# Binder Changes at the Lys24–Pro31 and Arg172–Glu176 Surface of an Edaphobacter Hydrolase

## The target surface and the starting design

The binder covered a surface built from two stretches of the target: a mostly loop segment from Lys24 to Pro31, and a second segment around Arg172 to Ala175, with Arg75 nearby. It mixes charged residues (Lys24, Glu29, Arg75, Arg172) with small or greasy ones (Gly25, Val28, Pro31, Pro174). The target is a hydrolase from *Edaphobacter acidisoli*, and the binder is a nanobody, a single antibody domain that binds mainly through three loops, CDR1 to CDR3. All structures and outcomes reported here were computed, not measured in a laboratory.

Target sequence: MTRPIDLRRTAHLCIDLQNGFVEKGAPVEVPAARDIIPTVNAISTAIRKSEAINIFVQFTLGSPDVQSWSNWFARMPESQRPQQERFLERGSHYHQLWPDLAVMPADLKVEKSRFSAFIPGASDLNELLKRRGLNTLIITGTLTNVCCESTARDAMQMNYRVIFIEDATAARTPAEHNAAIANMRSTFGEVLTAKHLIANLHAS

Starting design: QVQLVESGGGLVQVGGSLRLSCVVSGSISSDSTYGWYRQAPGKRREMVADINYNGKTEYAGSVKGRFTISRDNAKKTSYLQMNNVKPEDTGVYYCRLLSDEIYWGQGTQVTVSS

Backbone model:
Amino acid sequence: MTRPIDLRRTAHLCIDLQNGFVEKGAPVEVPAARDIIPTVNAISTAIRKSEAINIFVQFTLGSPDVQSWSNWFARMPESQRPQQERFLERGSHYHQLWPDLAVMPADLKVEKSRFSAFIPGASDLNELLKRRGLNTLIITGTLTNVCCESTARDAMQMNYRVIFIEDATAARTPAEHNAAIANMRSTFGEVLTAKHLIANLHAS
Amino acid sequence: QVQLVESGGGLVQVGGSLRLSCVVSGSISSDSTYGWYRQAPGKRREMVADINYNGKTEYAGSVKGRFTISRDNAKKTSYLQMNNVKPEDTGVYYCRLLSDEIYWGQGTQVTVSS
Repeated sequence: MTRPIDLRRTAHLCIDLQNGFVEKGAPVEVPAARDIIPTVNAISTAIRKSEAINIFVQFTLGSPDVQSWSNWFARMPESQRPQQERFLERGSHYHQLWPDLAVMPADLKVEKSRFSAFIPGASDLNELLKRRGLNTLIITGTLTNVCCESTARDAMQMNYRVIFIEDATAARTPAEHNAAIANMRSTFGEVLTAKHLIANLHAS
Repeated sequence: QVQLVESGGGLVQVGGSLRLSCVVSGSISSDSTYGWYRQAPGKRREMVADINYNGKTEYAGSVKGRFTISRDNAKKTSYLQMNNVKPEDTGVYYCRLLSDEIYWGQGTQVTVSS
């Protein structure tokens, strides 16, 4: 059984539950993302009733990223690159958080421009966490095996306690999801279900 | 390298039937989702149907009851059976595969004539 969670030092990171990932037919659609929304909302609601905080993370790309992350954009077919360079710009439809995601005024929002929110220059997340004395991260969102795993693995190596929620994360296929969960469970964090997490919030 | 090749498009009379096929070459995960999308001139590409690895299907409201998506995992092929076609079904039909990446075919033209 995991040690108690110090809620005063805990943030829930809800990663990339934006229209571009959730909406059917979106450029980077994750079909299972629609299925996890109620579970993520249950977690964020429980977090709001505790001393912990919710941080909603949005993958945000703009013109500077086309140059500074050119090796990633070069992997895309040329016919798709103009759309892929812009669809997650701040203010775009696909950048917006999913309408059914429960986001409240007291919740925080952070942008990131890489898969991991801890890549230098990609996000203000680490500065925010340090300023608030936060040392424990609960991970939900999309994609299990990309932004969620990448962020979680960096966080673990930066000495954050990582709690990864297997039924509140989603990948494009079950195989990719299960592989990421196996990596997290073996080495990089504690893997819980939403039910187990919420029970631990009450016991703290 | 994953490639998707659509076939079966062409001219069809209003009320008629047409079957589209999408054959996938290359290595893909067995838990991928096949989809069909279409784009009429001057309009945005829209979802028509998809089918996941468990055989669960979803359809756009405009085609429900008329179109049927299916898949043959052994042949790495998706089919779109289009029955009782209407003029508004005219467009370029694209196969989409949701796998480790999102893959698109080149498209096949379907034209519904009166």

Residues are numbered sequentially along each chain, not by an antibody scheme.

In the starting model, the binder's Asp31 (CDR1) lay against the target's Thr173 and Pro174, and its side chain hydrogen-bonded to the backbone of Ala175. In CDR2, Asp50 and Glu58 formed salt bridges with the target's Lys24, and Tyr53 rested on Pro174. In CDR3, Arg96 paired with Glu29 and Glu101 with Arg75, Leu98 sat against Pro31 and Arg172, the backbone of Asp100 hydrogen-bonded to Arg172, and Ile102 touched Val28 and Arg172. The framework residues Tyr37 and Met47 contacted Gly25 and Lys24. This design was the first current lead.

## D31I/D50W

The candidate with isoleucine at position 31 and tryptophan at position 50 came out behind the current lead in the prediction, which therefore stayed in place. Asp31 had bonded to the backbone of the target's Ala175, and Asp50 had paired with Lys24. The model gave neither replacement a reliable position. Both changes removed a negative charge, and neither new side chain can form a salt bridge with Lys24, which may explain the predicted loss.

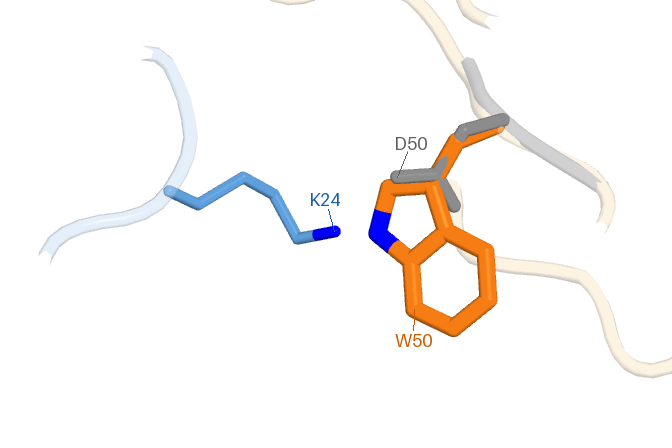
Close-up of D50W beside the target's Lys24, with the old side chain in gray, the new one in orange and the target in blue. In every panel, a dashed line is a polar contact in that particular model; the text goes by what most predictions agree on, which may be fewer bonds.

## R96S/I102V

Serine at position 96 and valine at position 102, both in CDR3, brought a predicted loss, and the lead was unchanged. Arg96 had formed a salt bridge with the target's Glu29, while Ile102 had touched Val28 and Arg172. No trustworthy placement emerged for either new residue. Serine is short and uncharged, so the missing partner for Glu29 is a likely contributor; the valine change was much milder.

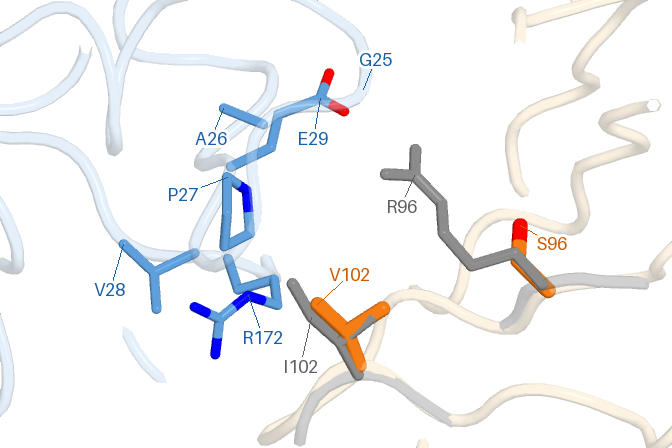
Close-up of I102V and R96S, laid onto the earlier pose, with the target's Gly25 to Glu29 and Arg172.

## R96L/L98V/D100G

With leucine at 96, valine at 98 and glycine at 100, the modelled interface deteriorated relative to the lead, which was retained. The original residues had supplied the salt bridge to the target's Glu29, the contact with Pro31 and Arg172, and a backbone hydrogen bond to Arg172. The new ones could not be placed with confidence. Leucine has the bulk that serine lacked at 96 but still no charge for Glu29, a plausible reason for the result, though the three changes cannot be separated.

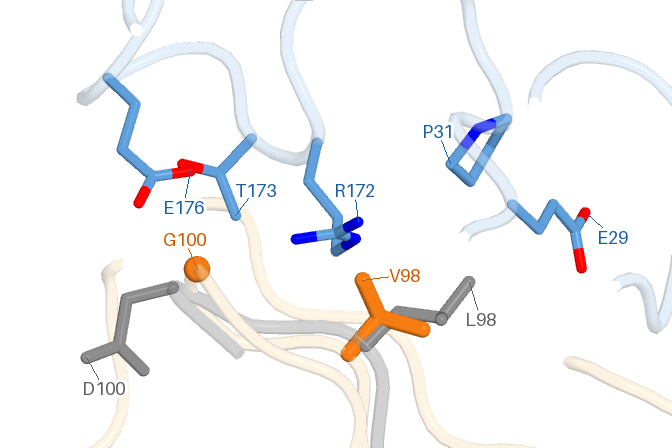
Close-up of L98V and D100G, laid onto the earlier pose, near the target's Glu29, Pro31, Arg172, Thr173 and Glu176.

## T33V/N54K/K56N

This candidate, with valine at 33 in CDR1 and lysine at 54 and asparagine at 56 in CDR2, was predicted to be harmful, and the lead was kept. None of the three original residues had a steady contact with the target, and none of the replacements was positioned reliably. The contacts therefore do not explain the loss.

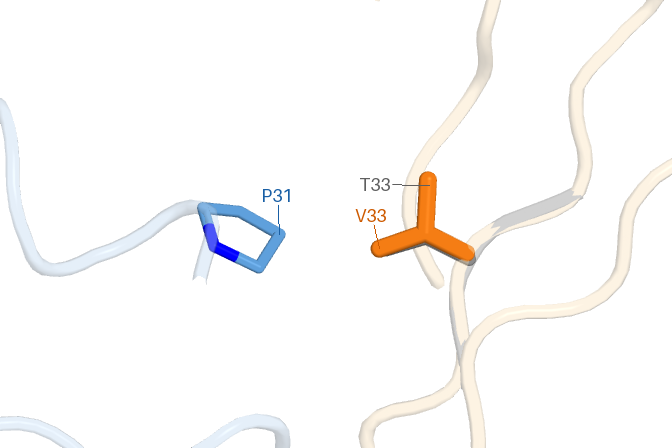
Close-up of T33V, laid onto the earlier pose, with the target's Pro31.

## L98G/D100E/E101D

Glycine at 98, glutamate at 100 and aspartate at 101 together came out behind in the prediction, so the lead did not change. Leu98 had rested on the target's Pro31 and Arg172, the backbone at 100 had bonded to Arg172, and Glu101 had paired with Arg75. The model was unsure where all three new residues belonged. The changes at 100 and 101 kept the negative charge, whereas glycine removed the greasy side chain at 98; that lost surface may have mattered most, but no candidate tested it alone.

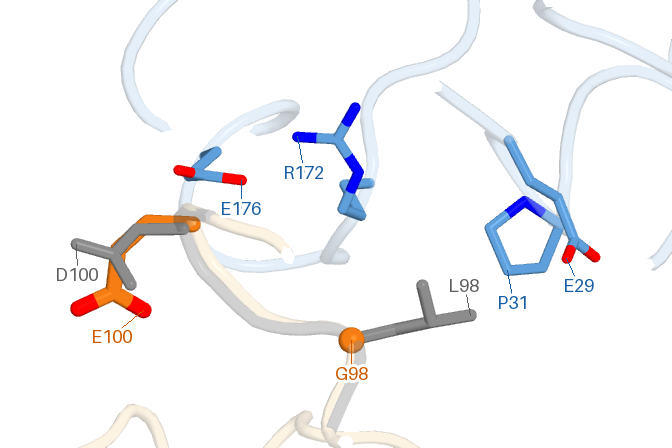
Close-up of D100E and L98G, laid onto the earlier pose, with the target's Glu29, Pro31, Arg172 and Glu176.

## D31E/N54K/D100Y

Glutamate at 31, lysine at 54 and tyrosine at 100 gave a large predicted gain, and this candidate became the current lead. Glu31 kept Asp31's contacts with the target's Thr173 and Pro174 and its bond to the backbone of Ala175. Tyr100 kept the backbone hydrogen bond to Arg172 and added contact with Glu176, while Lys54 still had no steady contact. Elsewhere, Arg96 gained contact with Gly25 and a side-chain bond to the backbone of Ala26, and Ile102 reached Glu29; Tyr53 lost Pro174, and Glu101 lost its salt bridge with Arg75. The larger surface of tyrosine may have helped, but the gain belongs to the set.

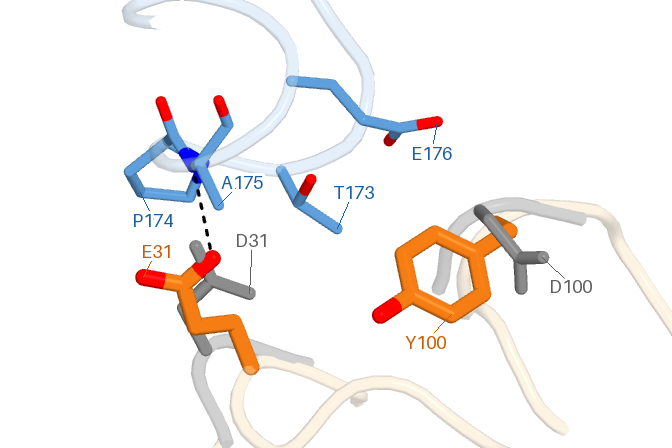
Close-up of D31E and D100Y with the target's Thr173, Pro174, Ala175 and Glu176.

## E31Y/S99E

Tyrosine at 31 and glutamate at 99 put this candidate far behind in the prediction, and the lead stood. Tyr31 still rested on the target's Thr173 and Pro174 but no longer bonded to the backbone of Ala175. Residue 99 touched Arg172 and Thr173 only lightly before and after the change, and Tyr100 gained contact with Thr173. The lost bond at Ala175 is one possible cause, yet a deficit this large is not fully explained by the contacts.

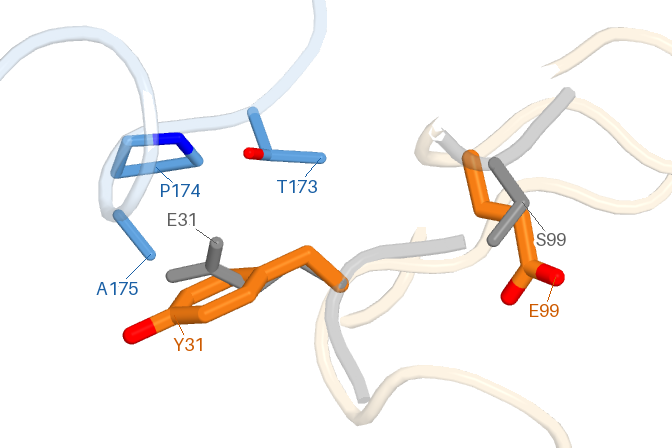
Close-up of E31Y and S99E with the target's Thr173, Pro174 and Ala175.

## E31D/D50N

Returning position 31 to aspartate while placing asparagine at 50 was predicted to be very harmful, and the lead was not replaced. Glu31 had held the target's Thr173, Pro174 and the backbone of Ala175; Asp50 had paired with Lys24. Neither new residue had a dependable position. Asparagine is close to aspartate in size but neutral, so the missing charge opposite Lys24 may have contributed, although E31D was changed alongside it.

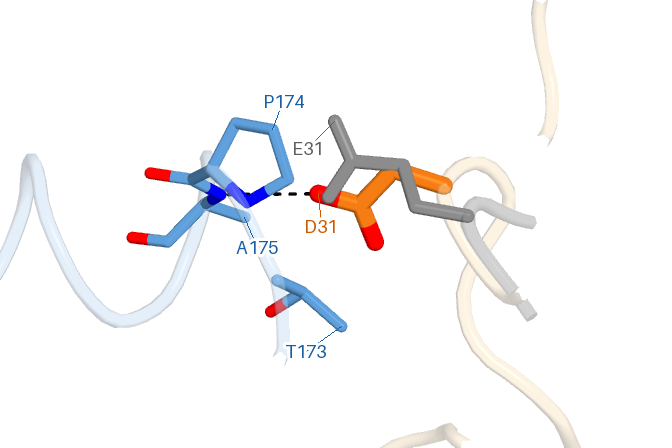
Close-up of E31D with the target's Thr173, Pro174 and Ala175.

## R96K/E101P

Lysine at 96 and proline at 101 caused a large predicted loss, leaving the lead as it was. Arg96 had touched the target's Gly25, bonded to the backbone of Ala26 and paired with Glu29; Lys96 kept only the Ala26 bond. Around them, Leu98 lost Pro31, Tyr100 lost both its backbone bond to Arg172 and its contact with Glu176, and the binder's Asp50 came close to the like-charged Glu29. Tyr53 regained Pro174, and the backbone at 99 bonded to Arg172. Proline restricts the backbone, which might account for part of the disruption in CDR3.

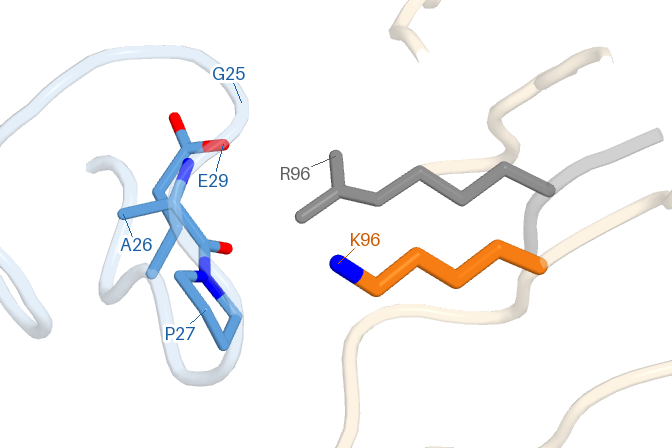
Close-up of R96K with the target's Gly25, Ala26, Pro27 and Glu29.

## R96H/L98Y/Y100R

Histidine at 96, tyrosine at 98 and arginine at 100 left the candidate far behind the lead in the prediction, and the lead was carried forward. The originals had engaged the target's Gly25, Ala26 and Glu29 (Arg96), Glu29, Pro31 and Arg172 (Leu98), and Arg172 and Glu176 (Tyr100). No new side chain was confidently placed. Histidine is smaller than arginine and usually mostly neutral, so it is probably a weaker partner for Glu29, but all three positions changed at once.

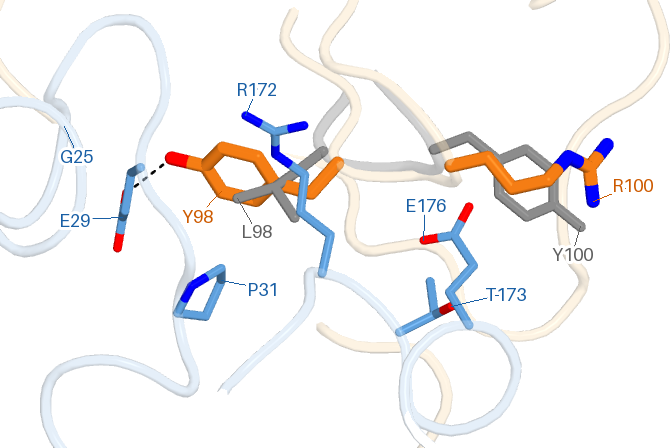
Close-up of L98Y and Y100R with the target's Gly25, Glu29, Pro31, Arg172, Thr173 and Glu176.

## E31D/E58D/L98E

Aspartate at 31 and 58 with glutamate at 98 made the modelled interface deteriorate sharply, and the lead held. Glu58 had formed a salt bridge with the target's Lys24, and Leu98 had sat against Glu29, Pro31 and Arg172. The replacements lacked reliable positions. The aspartates preserved charge, while Glu98 brought a negative charge close to Glu29, which may have been unfavorable.

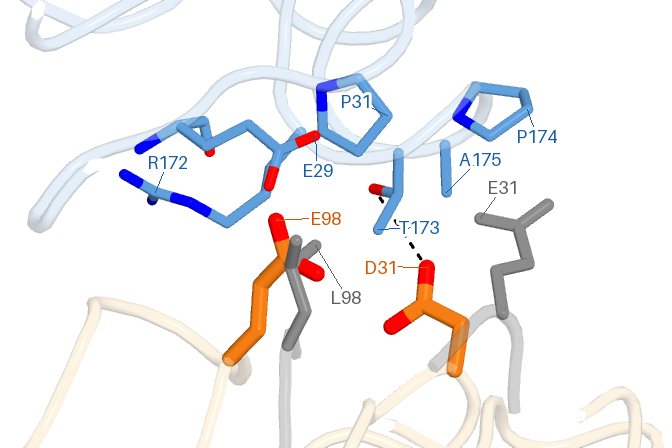
Close-up of L98E and E31D with the target's Glu29, Pro31, Arg172, Thr173, Pro174 and Ala175.

## S32N/L98I

Asparagine at 32 in CDR1 and isoleucine at 98 brought a plain predicted gain, and this candidate became the current lead. Ile98 kept Leu98's contacts with the target's Glu29, Pro31 and Arg172, and position 32 had no steady contact before or after. Glu31 even lost its contact with Thr173. The contacts thus show why the changes were tolerated, but not why the prediction improved.

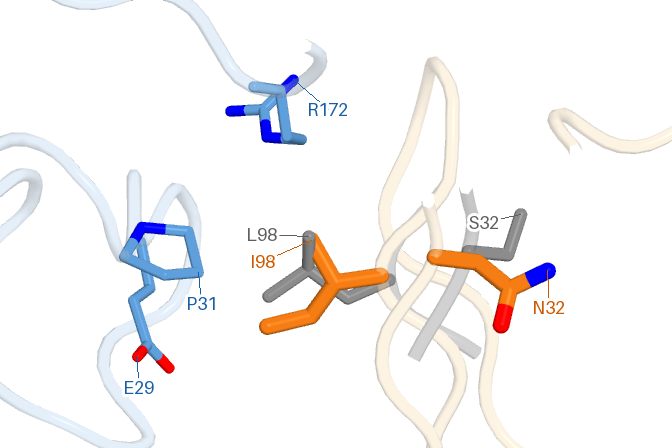
Close-up of L98I and S32N with the target's Glu29, Pro31 and Arg172.

## S99G/Y100D

Glycine at 99 and aspartate at 100 came out behind in the prediction, and the lead remained. Tyr100 had made a backbone hydrogen bond to the target's Arg172 and rested on Glu176; Asp100 lost that bond and only grazed Arg172, Thr173 and Glu176. Gly99 kept the same light touches as Ser99. Aspartate is smaller than tyrosine and shares Glu176's negative charge, a likely reason for the weaker contact.

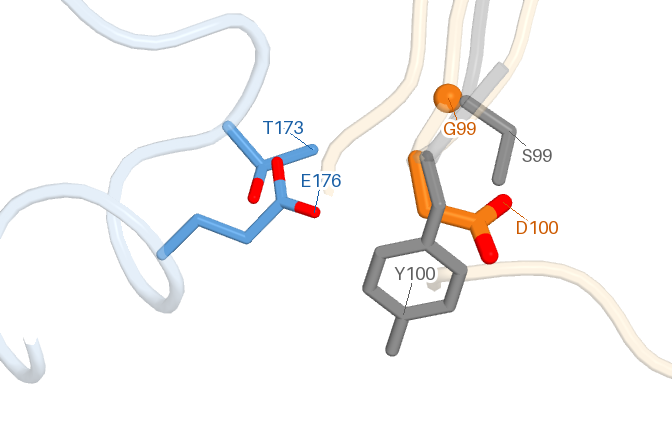
Close-up of Y100D and S99G with the target's Thr173 and Glu176.

## E101F/Y103R

Phenylalanine at 101 and arginine at 103, near the end of CDR3, were predicted to be helpful by a plain margin, and the candidate became the current lead. Phe101 touched the target's Arg172 as lightly as Glu101 had. Arg103 gained contact with Pro77, where Tyr103 had no steady contact. Glu31 regained Thr173, the backbone of Ile102 bonded to Gln80, and the framework's Trp104 also reached Gln80. This wider contact may underlie the gain, though the share of each change is unknown.

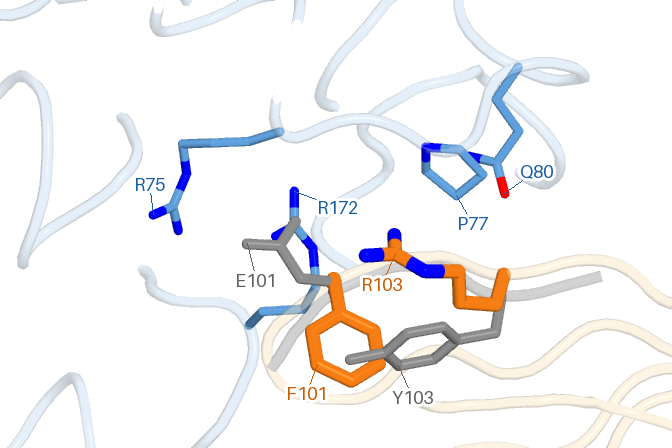
Close-up of Y103R and E101F with the target's Arg75, Pro77, Gln80 and Arg172.

## D50Y/F101W

Tyrosine at 50 and tryptophan at 101 were together predicted to be strongly harmful, so the lead was unchanged. Asp50 had paired with the target's Lys24, and Phe101 had touched Arg172 only lightly; neither replacement settled into a reliable position. Tyrosine is normally uncharged and cannot replace the salt bridge to Lys24, the likelier problem of the two.

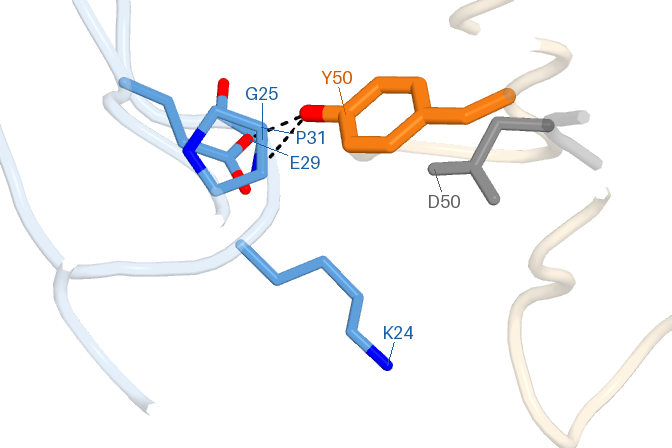
Close-up of D50Y with the target's Lys24, Gly25, Glu29 and Pro31.

## The final design

The E101F/Y103R candidate was the overall best, far ahead of the starting design in the prediction. It carried D31E, S32N, N54K, L98I, D100Y, E101F and Y103R.

Final design: QVQLVESGGGLVQVGGSLRLSCVVSGSISSENTYGWYRQAPGKRREMVADINYKGKTEYAGSVKGRFTISRDNAKKTSYLQMNNVKPEDTGVYYCRLISYFIRWGQGTQVTVSS

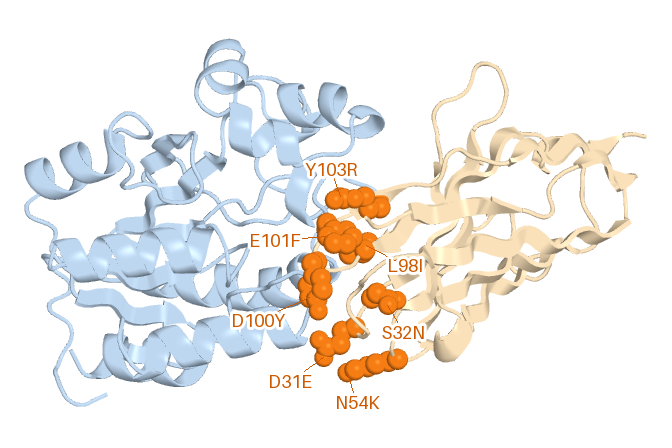
The whole final complex, with the target in pale blue, the binder in pale orange and the side chains that differ from the start as orange spheres.

## What this target wants from a binder

The predictions favor negative charge opposite the target's Lys24. Asp50 and Glu58 supplied it, and tryptophan, asparagine and tyrosine at 50 all came out behind, though always with a companion change. Glu58 was varied only once, within a set.

At 96, arginine is favored for Glu29, Gly25 and the backbone of Ala26. Serine, leucine, lysine and histidine all appeared in losing sets, and the lysine result suggests that positive charge alone may not suffice.

At 31, an acidic side chain suits Thr173, Pro174 and the backbone of Ala175. Glutamate was carried forward, but its advantage over aspartate was never isolated.

Position 98 favors a mid-sized greasy residue against Pro31 and Arg172. Leucine and isoleucine both served; valine, glycine, tyrosine and glutamate appeared only in losing sets. Tyrosine at 100 is favored beside Arg172 and Glu176, and arginine at 103 offers contact with Pro77. Phenylalanine at 101 came with that arginine, so its own value is unclear, as is that of Lys54, which occurred in both a losing and a winning set.

The predictions advise against neutralizing position 50, replacing Arg96, or placing a charge or no side chain at 98. Because every candidate combined changes, these remain preferences to test one at a time.